# Fitting a nanobody to a DUF5606 protein

A site that mixes hydrophobic side chains, charges and exposed backbone poses a chemical problem: a binder must cover the nonpolar surface while replacing the hydrogen bonds that polar groups lose as water leaves. The target here, a DUF5606 domain-containing protein from Bacteroidota, presents such a site to a nanobody.

Target sequence: MNLKSIISVTGKPGLYKIVSQTKNGFVVESLVDNKKVPVYASDKVSALEDISIYTTSEDMPLIEVYAKLYESTKGAEAIDHNAKPEELRAFLAKVVPFDQERVYNSDLKKLFLWFNILVKSDFIKNQEAEAKKEVAAQKDDKKKVTEKKTTAPKKVAAAKPIVAKKPSATKAPIKKAAGSKKNG

Starting nanobody: EVQLLESGGGEVQPGGSLRLSCAASGFIFGFAIMSWYRQAPGKQREWVSTIDKDGRTSYAESVKGRFTISRDNAKNTLYLQMSSLRAEDTAVYYCAKGSPMLREEDDDEYSYGYWGQGTLVTVKP

Folding the sequences together gives this model.
């Protein structure tokens, strides 16, 4: 699963898929009603692929949370986002050890609202089908490109210290962009 | 998948200048908060500078006035212009992409889970 092209826009309901890039922003398509609308550079936008949630240990990318939910519901919608807060918490706790104190009830409503939109629109199903097709094509390309394992790029794909990449991020200054928030 | 590739490192004399670049792909660059970090041998990685999607910048005190972060959203590239370089600036410099935390209101809580492989900057003693 990837949420590469999916965004939310402050002030606009639902989720949107980016269709094309323009000079001044993007053209997006609603996953709810399939209408295309412009989104400008001045709009406040959040890319779902970039979002994480708090857990009892390391922060978890939202895409991983949704993969676990999708598997748990066997591809169906999850609990209604308007359910009672304790029901939302119990539902998510079955699949993710989220931080009960740092994740607010309103965050959970948003989490389930978005998940159910993705499922209703069949976005996840369609993406899985494209991924299988792409993986098959890449395997063929690799065989085709070099009849042998020509030098595997040798470069070790893990060329750099993979080990330090993810974990150190949780220690990074979380509020460094705060200066941009208040000009102070 | 997110990919960040730094370049522009090298050897330079004290007082010299270098411009680092970070080519980004696999995400919507114009919406991302981006940062530079550095790690000197034997030390922990330290924050250098951040630029948000609106172009607002912030800098670590040790580099303020000498380094300038910028971005070119049309080329999906992050830059760090370094001037008046000193021996203590010797480090591997990393490009990092911020990941906001899920909140009902969009706010400034971020974590940095995606990093490049780094580019070495050596300022000769």
């Amino acid at each position: 699963m990837n949420l590469k092209s999916i965004i939310s826009v402050t002030g606009k309901p639902g989720l949107y898929k980016i269709v094309s890039q323009t000079k001044n922003g993007f053209v997006v398509e609603s996953l709810v009603d399939n209408k295309k609308v412009p989104v400008y550079a001045s709009d406040k936008v959040s890319a779902l692929e970039d979002i994480s949630i708090y857990t009892t240990s390391e922060d978890m990318p939202l895409i991983e949370v949704y993969a676990k939910l999708y598997e748990s519901t066997k591809g169906a919608e999850a609990i209604d986002h308007n359910a009672k807060p304790e029901e939302l918490r119990a539902f998510l706790a079955k699949v993710v050890p989220f931080d009960q104190e740092r994740v607010y009830n309103s965050d959970l409503k948003k989490l389930f609202l978005w998940f159910n939109i993705l499922v209703k629109s069949d976005f996840i199903k369609n993406q899985e089908a494209e991924a299988k097709k792409e993986v098959a094509a890449q395997k063929d390309d690799k065989k085709k490109v070099t009849e042998k394992k020509t030098t595997a790029p040798k470069k070790v794909a893990a060329a750099k210290p993979i080990v330090a990449k993810k974990p150190s991020a949780t220690k990074a200054p979380i509020k460094k962009a705060a200066g941009s928030k208040k000009n102070g | 998948e997110v990919q960040l590739l730094e370049s522009g490192g090298g050897e330079v004399q004290p007082g010299g200048s270098l411009r680092l670049s970070c080519a980004a792909s696999g995400f919507i660059f114009g919406f991302a908060i981006m940062s530079w970090y550095r790690q000197a041998p034997g030390k922990q990685r330290e924050w250098v500078s951040t630029i948000d999607k609106d172009g607002r910048t912030s800098y670590a005190e040790s580099v303020k006035g000498r380094f300038t972060i910028s971005r070119d959203n049309a080329k999906n590239t992050l830059y760090l212009q370094m001037s008046s370089l000193r021996a203590e600036d010797t480090a591997v410099y990393y490009c990092a992409k911020g990941s906001p935390m899920l909140r009902e209101e969009d706010d400034d809580e971020y974590s940095y889970g995606y990093w490049g492989q780094g580019t070495l900057v050596t300022v000769k003693p």

Every structure and binding outcome here is a prediction, with no experimental measurement behind it. Residues are numbered sequentially along each chain, not by an antibody scheme.

In the starting model, the binder's third complementarity-determining loop, CDR3, runs along target residues Asp50 to Tyr54 and reaches the helix bearing target Asp107, Lys110 and Trp114. CDR1 rests against target Phe26. Each round mutates the parent sequence, meaning the best design so far.

## Round 1

The binder receives Gly26→His, Arg103→Asp and Tyr114→Glu. Gly26 in CDR1 grazes target Lys4 and Glu49, and Tyr114 in CDR3 has no steady partner. Arg103, also in CDR3, forms a salt bridge with target Asp107, lies against target Tyr54 and Tyr104, and makes backbone-mediated hydrogen bonds with target Arg102 and Lys110.

The variant scores below the parent sequence and has no reliable pose. Placing a carboxylate beside target Asp107 plausibly turns attraction into repulsion, though the other mutations may contribute.

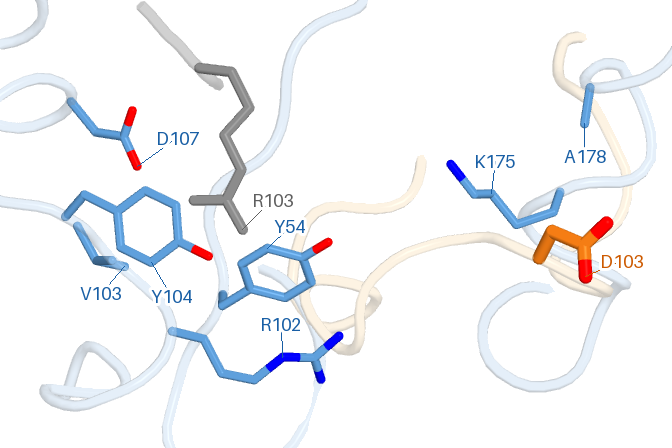
Arg103→Asp is overlaid on the parent pose near target Tyr54, Tyr104 and Asp107, with the old side chain gray, the new one orange and target residues blue. Throughout, dashed lines are the polar contacts of just the one model drawn; the discussion ignores those that don't recur across predictions.

## Round 2

Phe31→Asp in CDR1 comes with Ser111→Tyr in CDR3. Phe31 rests on target Phe26 and Val45, while Ser111 brushes target Ser52 and Asp59.

Predicted affinity is lower, and the binder's placement is uncertain. Aspartate may be costly to dehydrate on a hydrophobic patch, or tyrosine may crowd the serine's position.

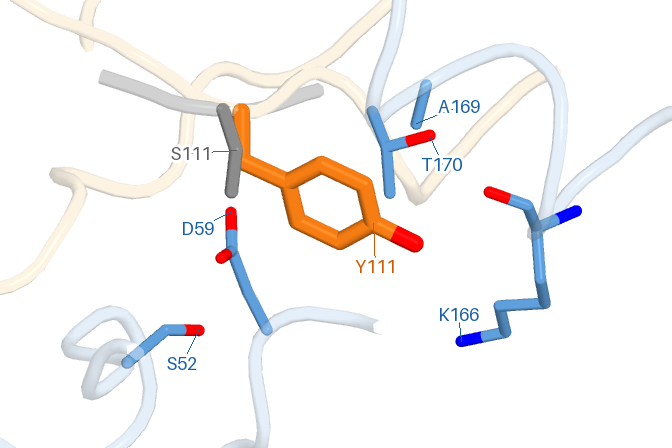
Ser111→Tyr is overlaid on the parent pose beside target Ser52 and Asp59.

## Round 3

CDR3 takes Gly98→Arg, Ser99→Phe and Asp108→Asn. Gly98 lightly touches target Asp50, Ser99 hydrogen-bonds to that residue's backbone, and Asp108 has no lasting contact.

The set is predicted to destabilize the complex, with no dependable pose. Phenylalanine lacks serine's hydrogen-bonding group, and replacing glycine may restrict how the loop turns.

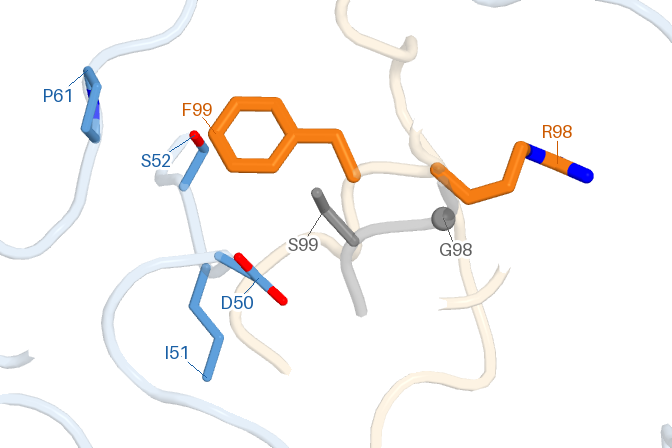
Ser99→Phe and Gly98→Arg appear with target Asp50, Ile51, Ser52 and Pro61.

## Round 4

Arg56→Lys in CDR2 joins Asp108→Glu and Glu109→Tyr in CDR3. Of the old residues, only Glu109 has a steady contact, a hydrogen bond to target Tyr54.

This design scores below the parent sequence and cannot be placed with confidence. The first two mutations conserve charge, so suspicion falls tentatively on losing the Glu109 carboxylate, a good acceptor for a tyrosine hydroxyl.

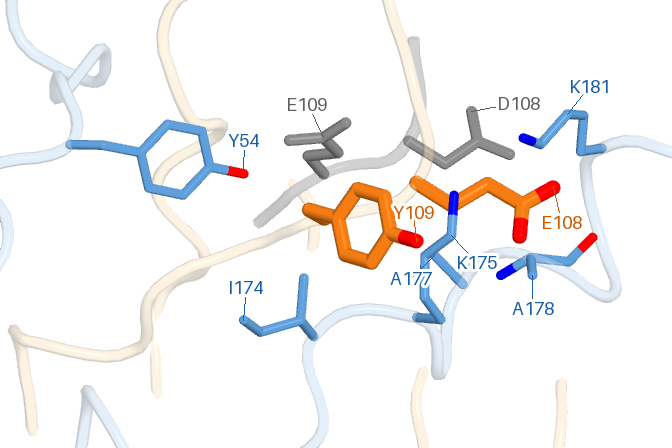
Asp108→Glu and Glu109→Tyr are overlaid on the parent pose near target Tyr54 and Lys175.

## Round 5

The CDR3 mutations are Asp106→Glu and Tyr110→Trp. Asp106 hydrogen-bonds to target Thr10 and Ser46 and leans on target Lys44, whereas Tyr110 has no regular partner.

Predicted affinity is about the same, and the parent sequence stays. In a shifted pose, Glu106 holds no steady contact and Trp110 just reaches target Ile174. The aspartate's contacts seem dispensable here, unless the shift compensates for them.

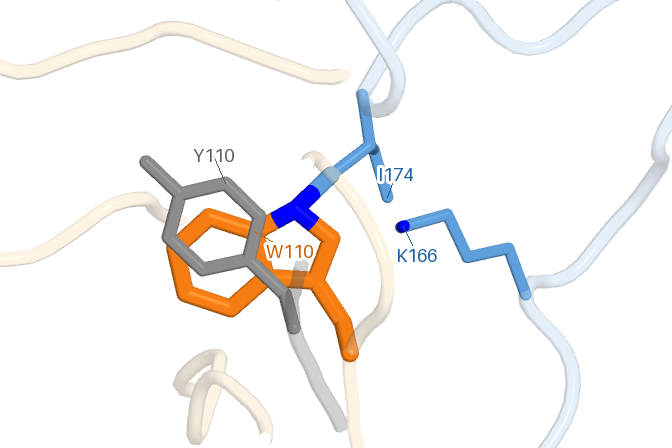
Tyr110→Trp appears near target Lys166 and Ile174, with the parent overlaid on the new pose.

## Round 6

Lys97→His, Ser99→Gly and Arg103→Tyr all alter polar CDR3 contacts. Lys97 and Arg103 form salt bridges with target Asp50 and Asp107 respectively, and Ser99 bonds to the target Asp50 backbone.

Together they are predicted to destabilize the complex, and no clear pose emerges. Tyrosine and mostly neutral histidine probably leave the target's carboxylates without countercharges.

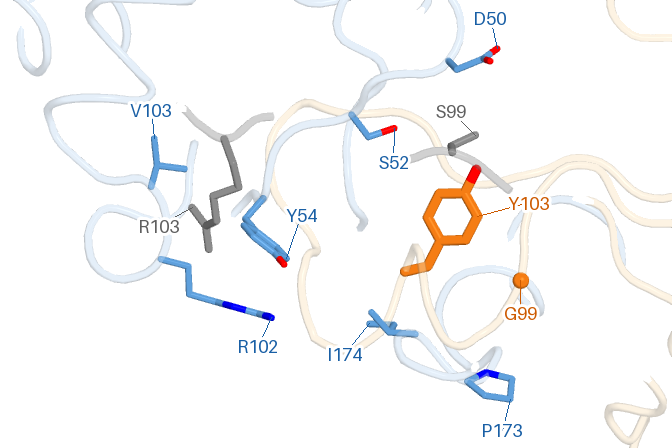
Arg103→Tyr and Ser99→Gly are overlaid on the parent pose near target Asp50, Tyr54 and Arg102.

## Round 7

This round combines Phe31→Leu, Asp108→Glu and Gly113→Thr. Phe31 covers target Phe26 and Val45, while neither CDR3 residue engages the target steadily.

The variant scores about level with the parent sequence and is not kept. Leu31 retains the same partners, although the pose moves and binder Asp106 leaves target Lys44. Hydrophobicity may therefore matter more than aromaticity at position 31.

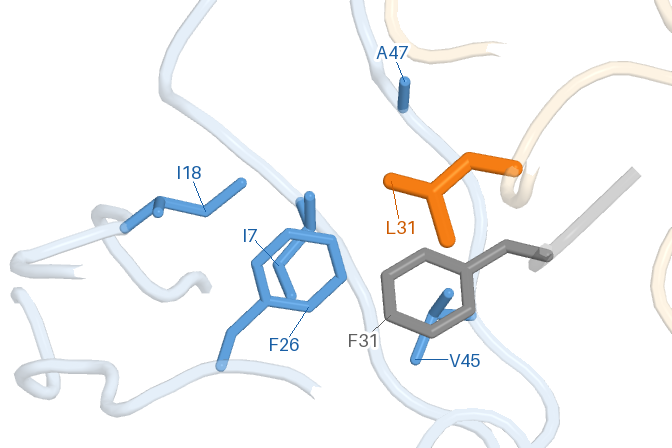
Phe31→Leu is shown among target Ile18, Phe26 and Val45.

## Round 8

Gly98→Gln is paired with Arg103→Asn. Gly98 skims target Asp50, and Arg103 lies along target Tyr54 and Tyr104 while pairing with target Asp107.

Predicted affinity is lower, with the pose unresolved. Short, neutral asparagine probably cannot replace arginine's reach or charge, though losing the flexible glycine could also matter.

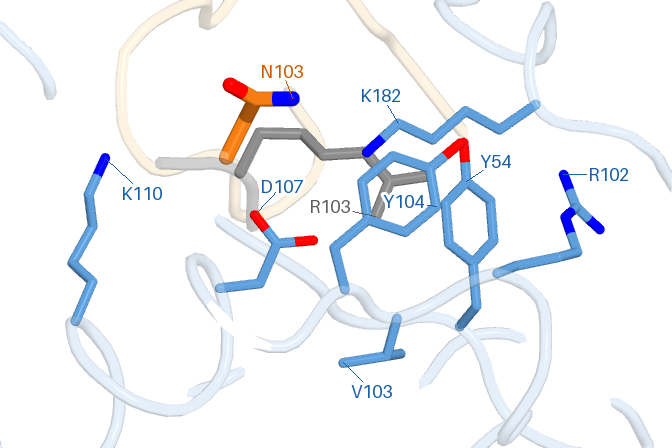
Arg103→Asn appears with target Tyr54, Tyr104, Asp107 and Lys110.

## Round 9

Next come Leu102→Asp and Ser111→Asn in CDR3. Leu102 nestles among target Ile51, Ile53, Lys110, Leu111 and Trp114, and its backbone pairs with that of target Ser52. Ser111 only brushes target Ser52 and Asp59.

The pair scores below the parent sequence and yields no trustworthy pose. Burying a charge in a largely hydrophobic pocket is the likeliest cost, but it is not tested alone.

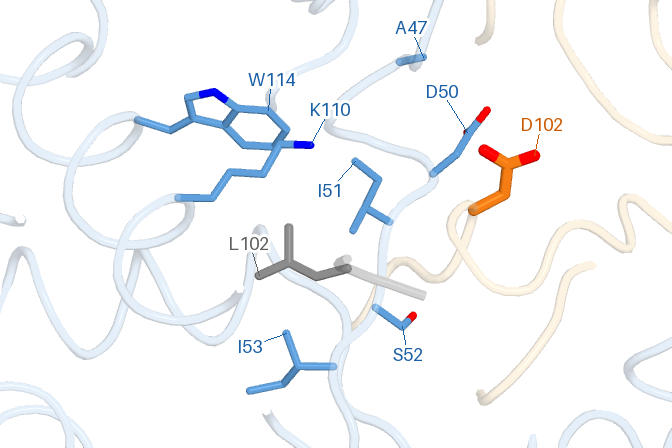
Leu102→Asp is overlaid on the parent pose among target Ile51, Ile53, Lys110 and Trp114.

## Round 10

Met101→Leu and Arg103→Phe flank binder Leu102. Met101 stretches over target Ser52, Ile53, Tyr54 and Asp59, and Arg103 bridges to target Asp107 beside the target tyrosines.

These mutations are predicted to destabilize the complex, leaving new contacts uncertain. Phenylalanine could meet the tyrosines but cannot form a salt bridge, which may explain the result; the leucine's share is unknown.

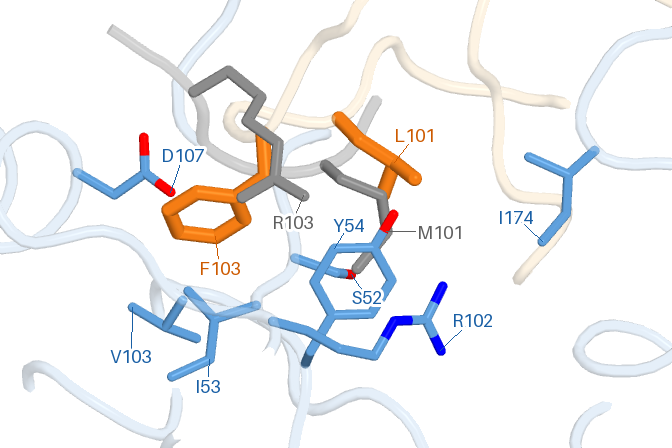
Arg103→Phe and Met101→Leu are overlaid on the parent pose near target Ser52, Tyr54 and Asp107.

## Round 11

Ile33→Val in CDR1 accompanies Met101→Ile and Tyr112→Ile in CDR3. Ile33 has no steady partner, Met101 covers target Ser52 to Tyr54 and Asp59, and Tyr112 grazes target Ala169.

Predicted affinity is higher, and all three mutations enter the parent sequence. Ile101 contacts just target Ser52 and Tyr54, Ile112 grazes target Lys166, and Val33 remains unengaged. As the pose shifts, binder Glu109 settles against target Tyr54 and binder Asp106 leaves target Lys44. The contacts do not clearly explain the gain, which might reflect a change in loop shape.

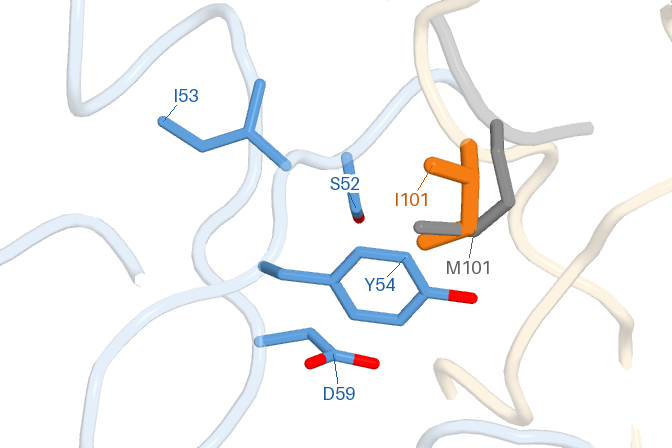
Met101→Ile is shown with target Ser52, Ile53, Tyr54 and Asp59.

## Round 12

The mutations are Thr57→Val, Lys97→Arg and Ser99→Tyr. Thr57 in CDR2 skims target Ile174, Lys97 pairs with target Asp50, and Ser99 now only brushes target Asp50 and Ser52.

The variant scores far below the parent sequence, without a credible pose. Arginine preserves the charge, so its different geometry, or a poor fit of tyrosine against the target loop, may be responsible.

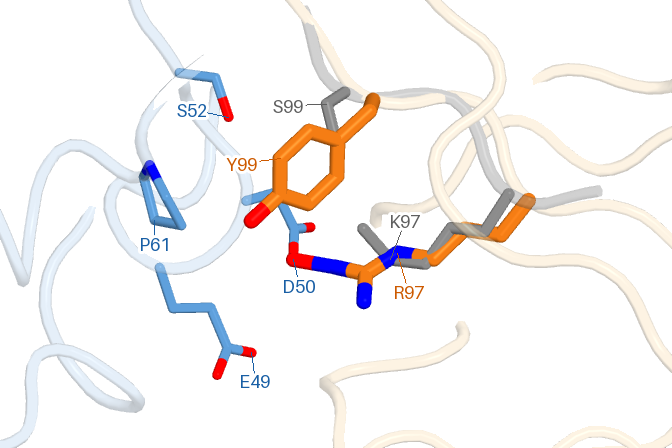
Ser99→Tyr and Lys97→Arg appear with target Glu49, Asp50, Ser52 and Pro61.

## Round 13

CDR3 receives Ile101→Val, Asp107→Gln and Ser111→Tyr. Ile101 rests on target Ser52 and Tyr54, binder Asp107 has no stable contact, and Ser111 now hydrogen-bonds to target Asp59.

Predicted affinity is lower, and the pose is uncertain. Valine offers less packing surface, and tyrosine probably cannot put its hydroxyl where serine does. Round 2 shares that tyrosine, but neither round isolates it.

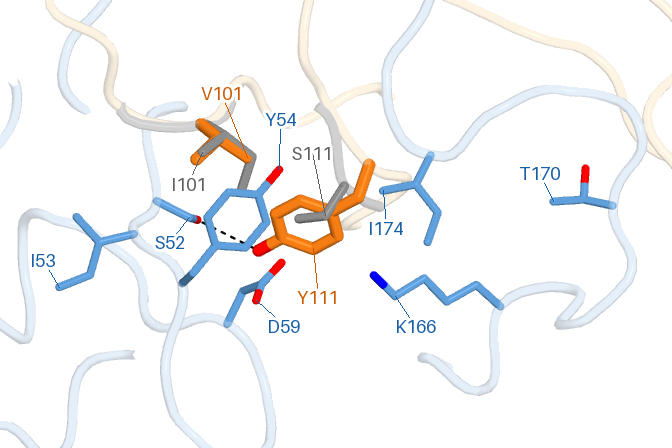
Ser111→Tyr and Ile101→Val are shown near target Ser52, Tyr54 and Asp59.

## Round 14

Lys53→Glu in CDR2 joins Arg103→Ile and Asp108→Tyr. Lys53 lies against target Lys44, Arg103 engages target Arg102, Tyr104, Asp107 and Lys110, and Asp108 grazes target Pro173 and Lys181.

The combination is predicted to destabilize the complex greatly, and no pose is dependable. Losing the arginine's salt bridge is again a plausible cause, although the other mutations also change charge.

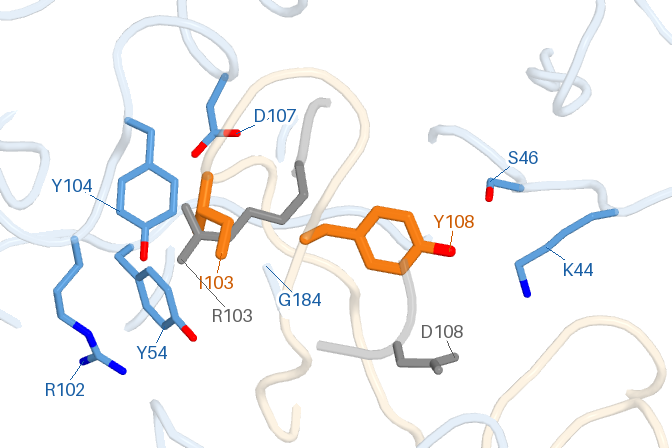
Asp108→Tyr and Arg103→Ile are overlaid on the parent pose near target Lys44, Tyr104 and Asp107.

## Round 15

Pro100→Arg and Gly113→Lys add positive charge to CDR3. Pro100 sits against target Asp50 and shares a backbone hydrogen bond with target Ser52; Gly113 has no steady partner.

Predicted affinity is essentially unchanged, so the parent sequence stays. In a shifted pose, Arg100 bonds to target Ser46 and pairs backbones with target Asp50 and Ser52. Lys113 forms a salt bridge with target Glu58 and contacts target Asp59 and Pro61, while CDR1 gains contacts with target Ala47 and Glu49. The cost of dehydrating and ordering long, charged side chains may cancel these additions.

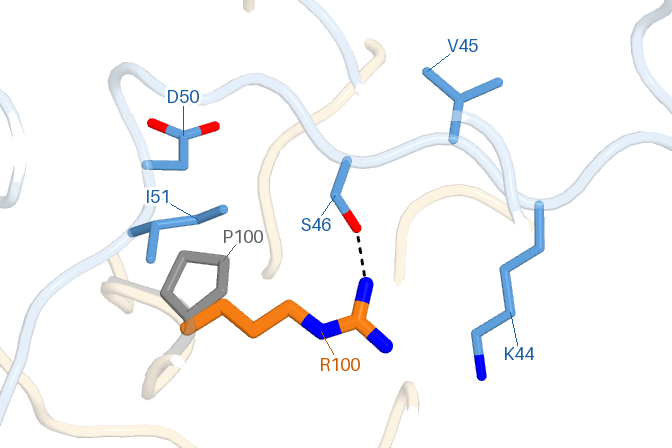
Pro100→Arg appears near target Ser46 and Asp50, with the parent overlaid on the new pose.

## Round 16

Ser99→His is combined with Pro100→Arg. Ser99 lightly touches target Asp50 and Ser52, while Pro100 rests on the former and pairs backbones with the latter.

The variant scores far above the parent sequence and replaces it. In the shifted pose, His99 fits against target Asp50, Ile51, Ser52 and Pro61, hydrogen-bonding to target Ser52 and the Glu49 backbone. Arg100 pairs backbones with target Asp50 and Ser52, helped by an amide hydrogen that proline lacks. Binder Ile28 and Lys97 gain hydrogen bonds to target Glu49, Ile28 meets target Lys4, and Phe31 leaves target Val45.

Since Arg100 brings no net gain in round 15, histidine probably matters, perhaps in concert with it. Its compact ring can both pack and hydrogen-bond, whereas phenylalanine is nonpolar and tyrosine holds its hydroxyl farther out.

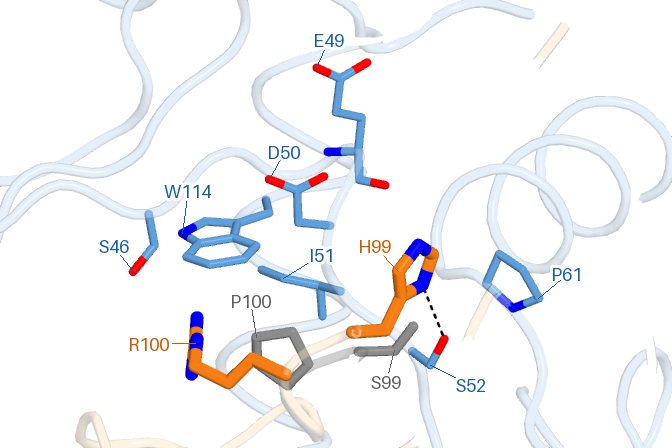
Ser99→His and Pro100→Arg appear with target Glu49, Asp50, Ile51, Ser52 and Pro61.

## Round 17

Asp107→Pro and Asp108→Pro alter the acidic stretch of CDR3. Binder Asp107 lies against target Lys182, and Asp108 has no steady contact.

Predicted affinity is far lower. Neither proline engages the target, and the pose moves. Binder His99 gains contact with target Asp59 and Arg103 adds packing against target Asp107, but Lys97 and His99 lose their bonds to target Glu49, and Ile28 leaves target Lys4. Consecutive prolines may force a loop shape that disturbs distant contacts.

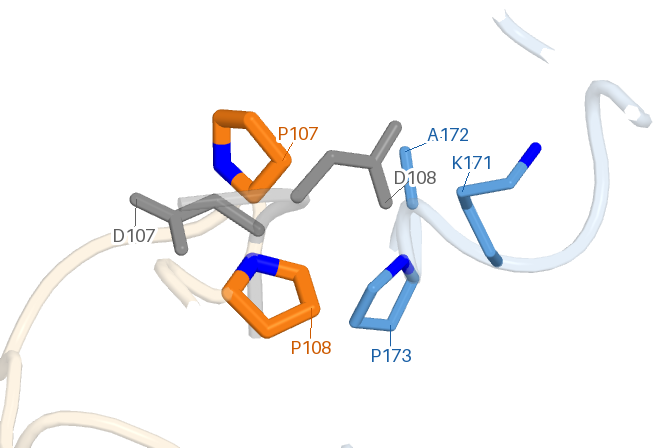
Asp107→Pro and Asp108→Pro appear near target Lys171, Ala172 and Pro173, with the parent overlaid on the new pose.

## Round 18

The binder takes Lys53→Gln, Asp106→Gly and Ile112→Phe. Asp106 hydrogen-bonds to target Thr10, while Lys53 and Ile112 now lack steady partners.

This set scores far below the parent sequence. Gln53 stays unengaged, Gly106 merely grazes target Thr10, and Phe112 brushes target Lys166 and Ser168. The pose shifts, and CDR1 loses contacts with target Lys4, Ile18 and Glu49. Because round 5 tolerates losing the Asp106 contacts, glycine's flexibility or the accompanying mutations may matter more than the missing bond.

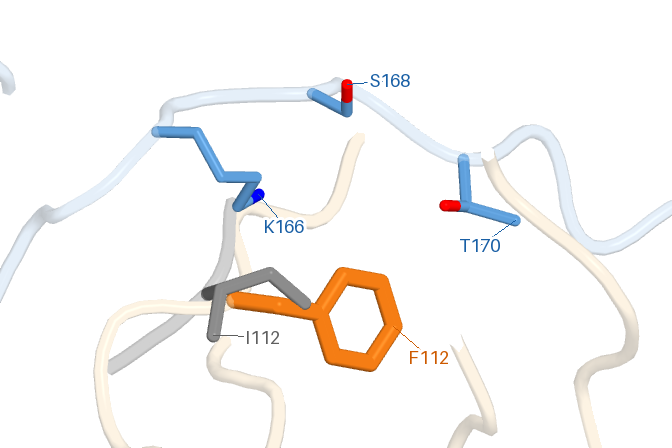
Ile112→Phe appears near target Lys166, Ser168 and Thr170, with the parent overlaid on the new pose.

## The resulting design

The best design comes from round 16 and carries Ile33→Val, Ser99→His, Pro100→Arg, Met101→Ile and Tyr112→Ile. Its predicted affinity is far higher than that of the starting nanobody, and its interface is modelled with moderate confidence.

Final sequence: EVQLLESGGGEVQPGGSLRLSCAASGFIFGFAVMSWYRQAPGKQREWVSTIDKDGRTSYAESVKGRFTISRDNAKNTLYLQMSSLRAEDTAVYYCAKGHRILREEDDDEYSIGYWGQGTLVTVKP

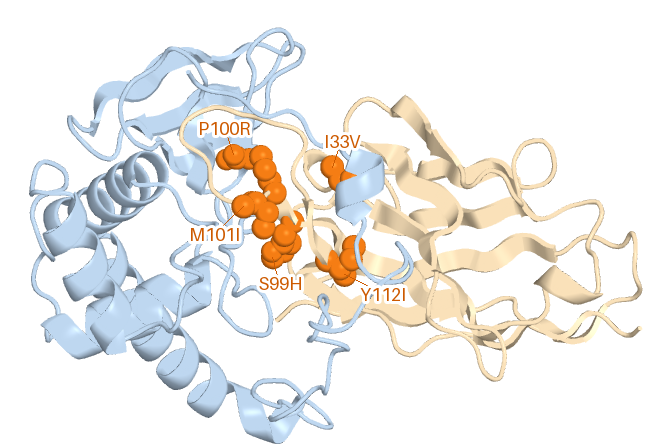
The whole complex shows the target in pale blue and the binder in pale orange, with side chains changed from the start as orange spheres.

## What this target wants from a binder

The predictions favor a CDR3 that follows the target from Glu49 to Tyr54. On the binder, that means lysine at 97 for target Asp50, a compact polar ring at 99, an available backbone amide at 100, and a hydrophobic residue such as isoleucine at 101. Leu102 fills the pocket by target Trp114, Arg103 supplies a long cation for target Asp107, and Glu104 hydrogen-bonds to the same helix.

Around this core, the models favor a hydrophobic residue at binder position 31 for target Phe26, an acceptor at 109 for target Tyr54, and a small hydroxyl side chain at 111 for target Asp59.

They disfavor carboxylates at binder positions 31 and 102, every tested replacement of Arg103, phenylalanine, tyrosine or glycine at 99, glycine at 106, and paired prolines at 107 and 108. Each preference is inferred from mutations made in groups, and extra contacts alone do not ensure higher predicted affinity.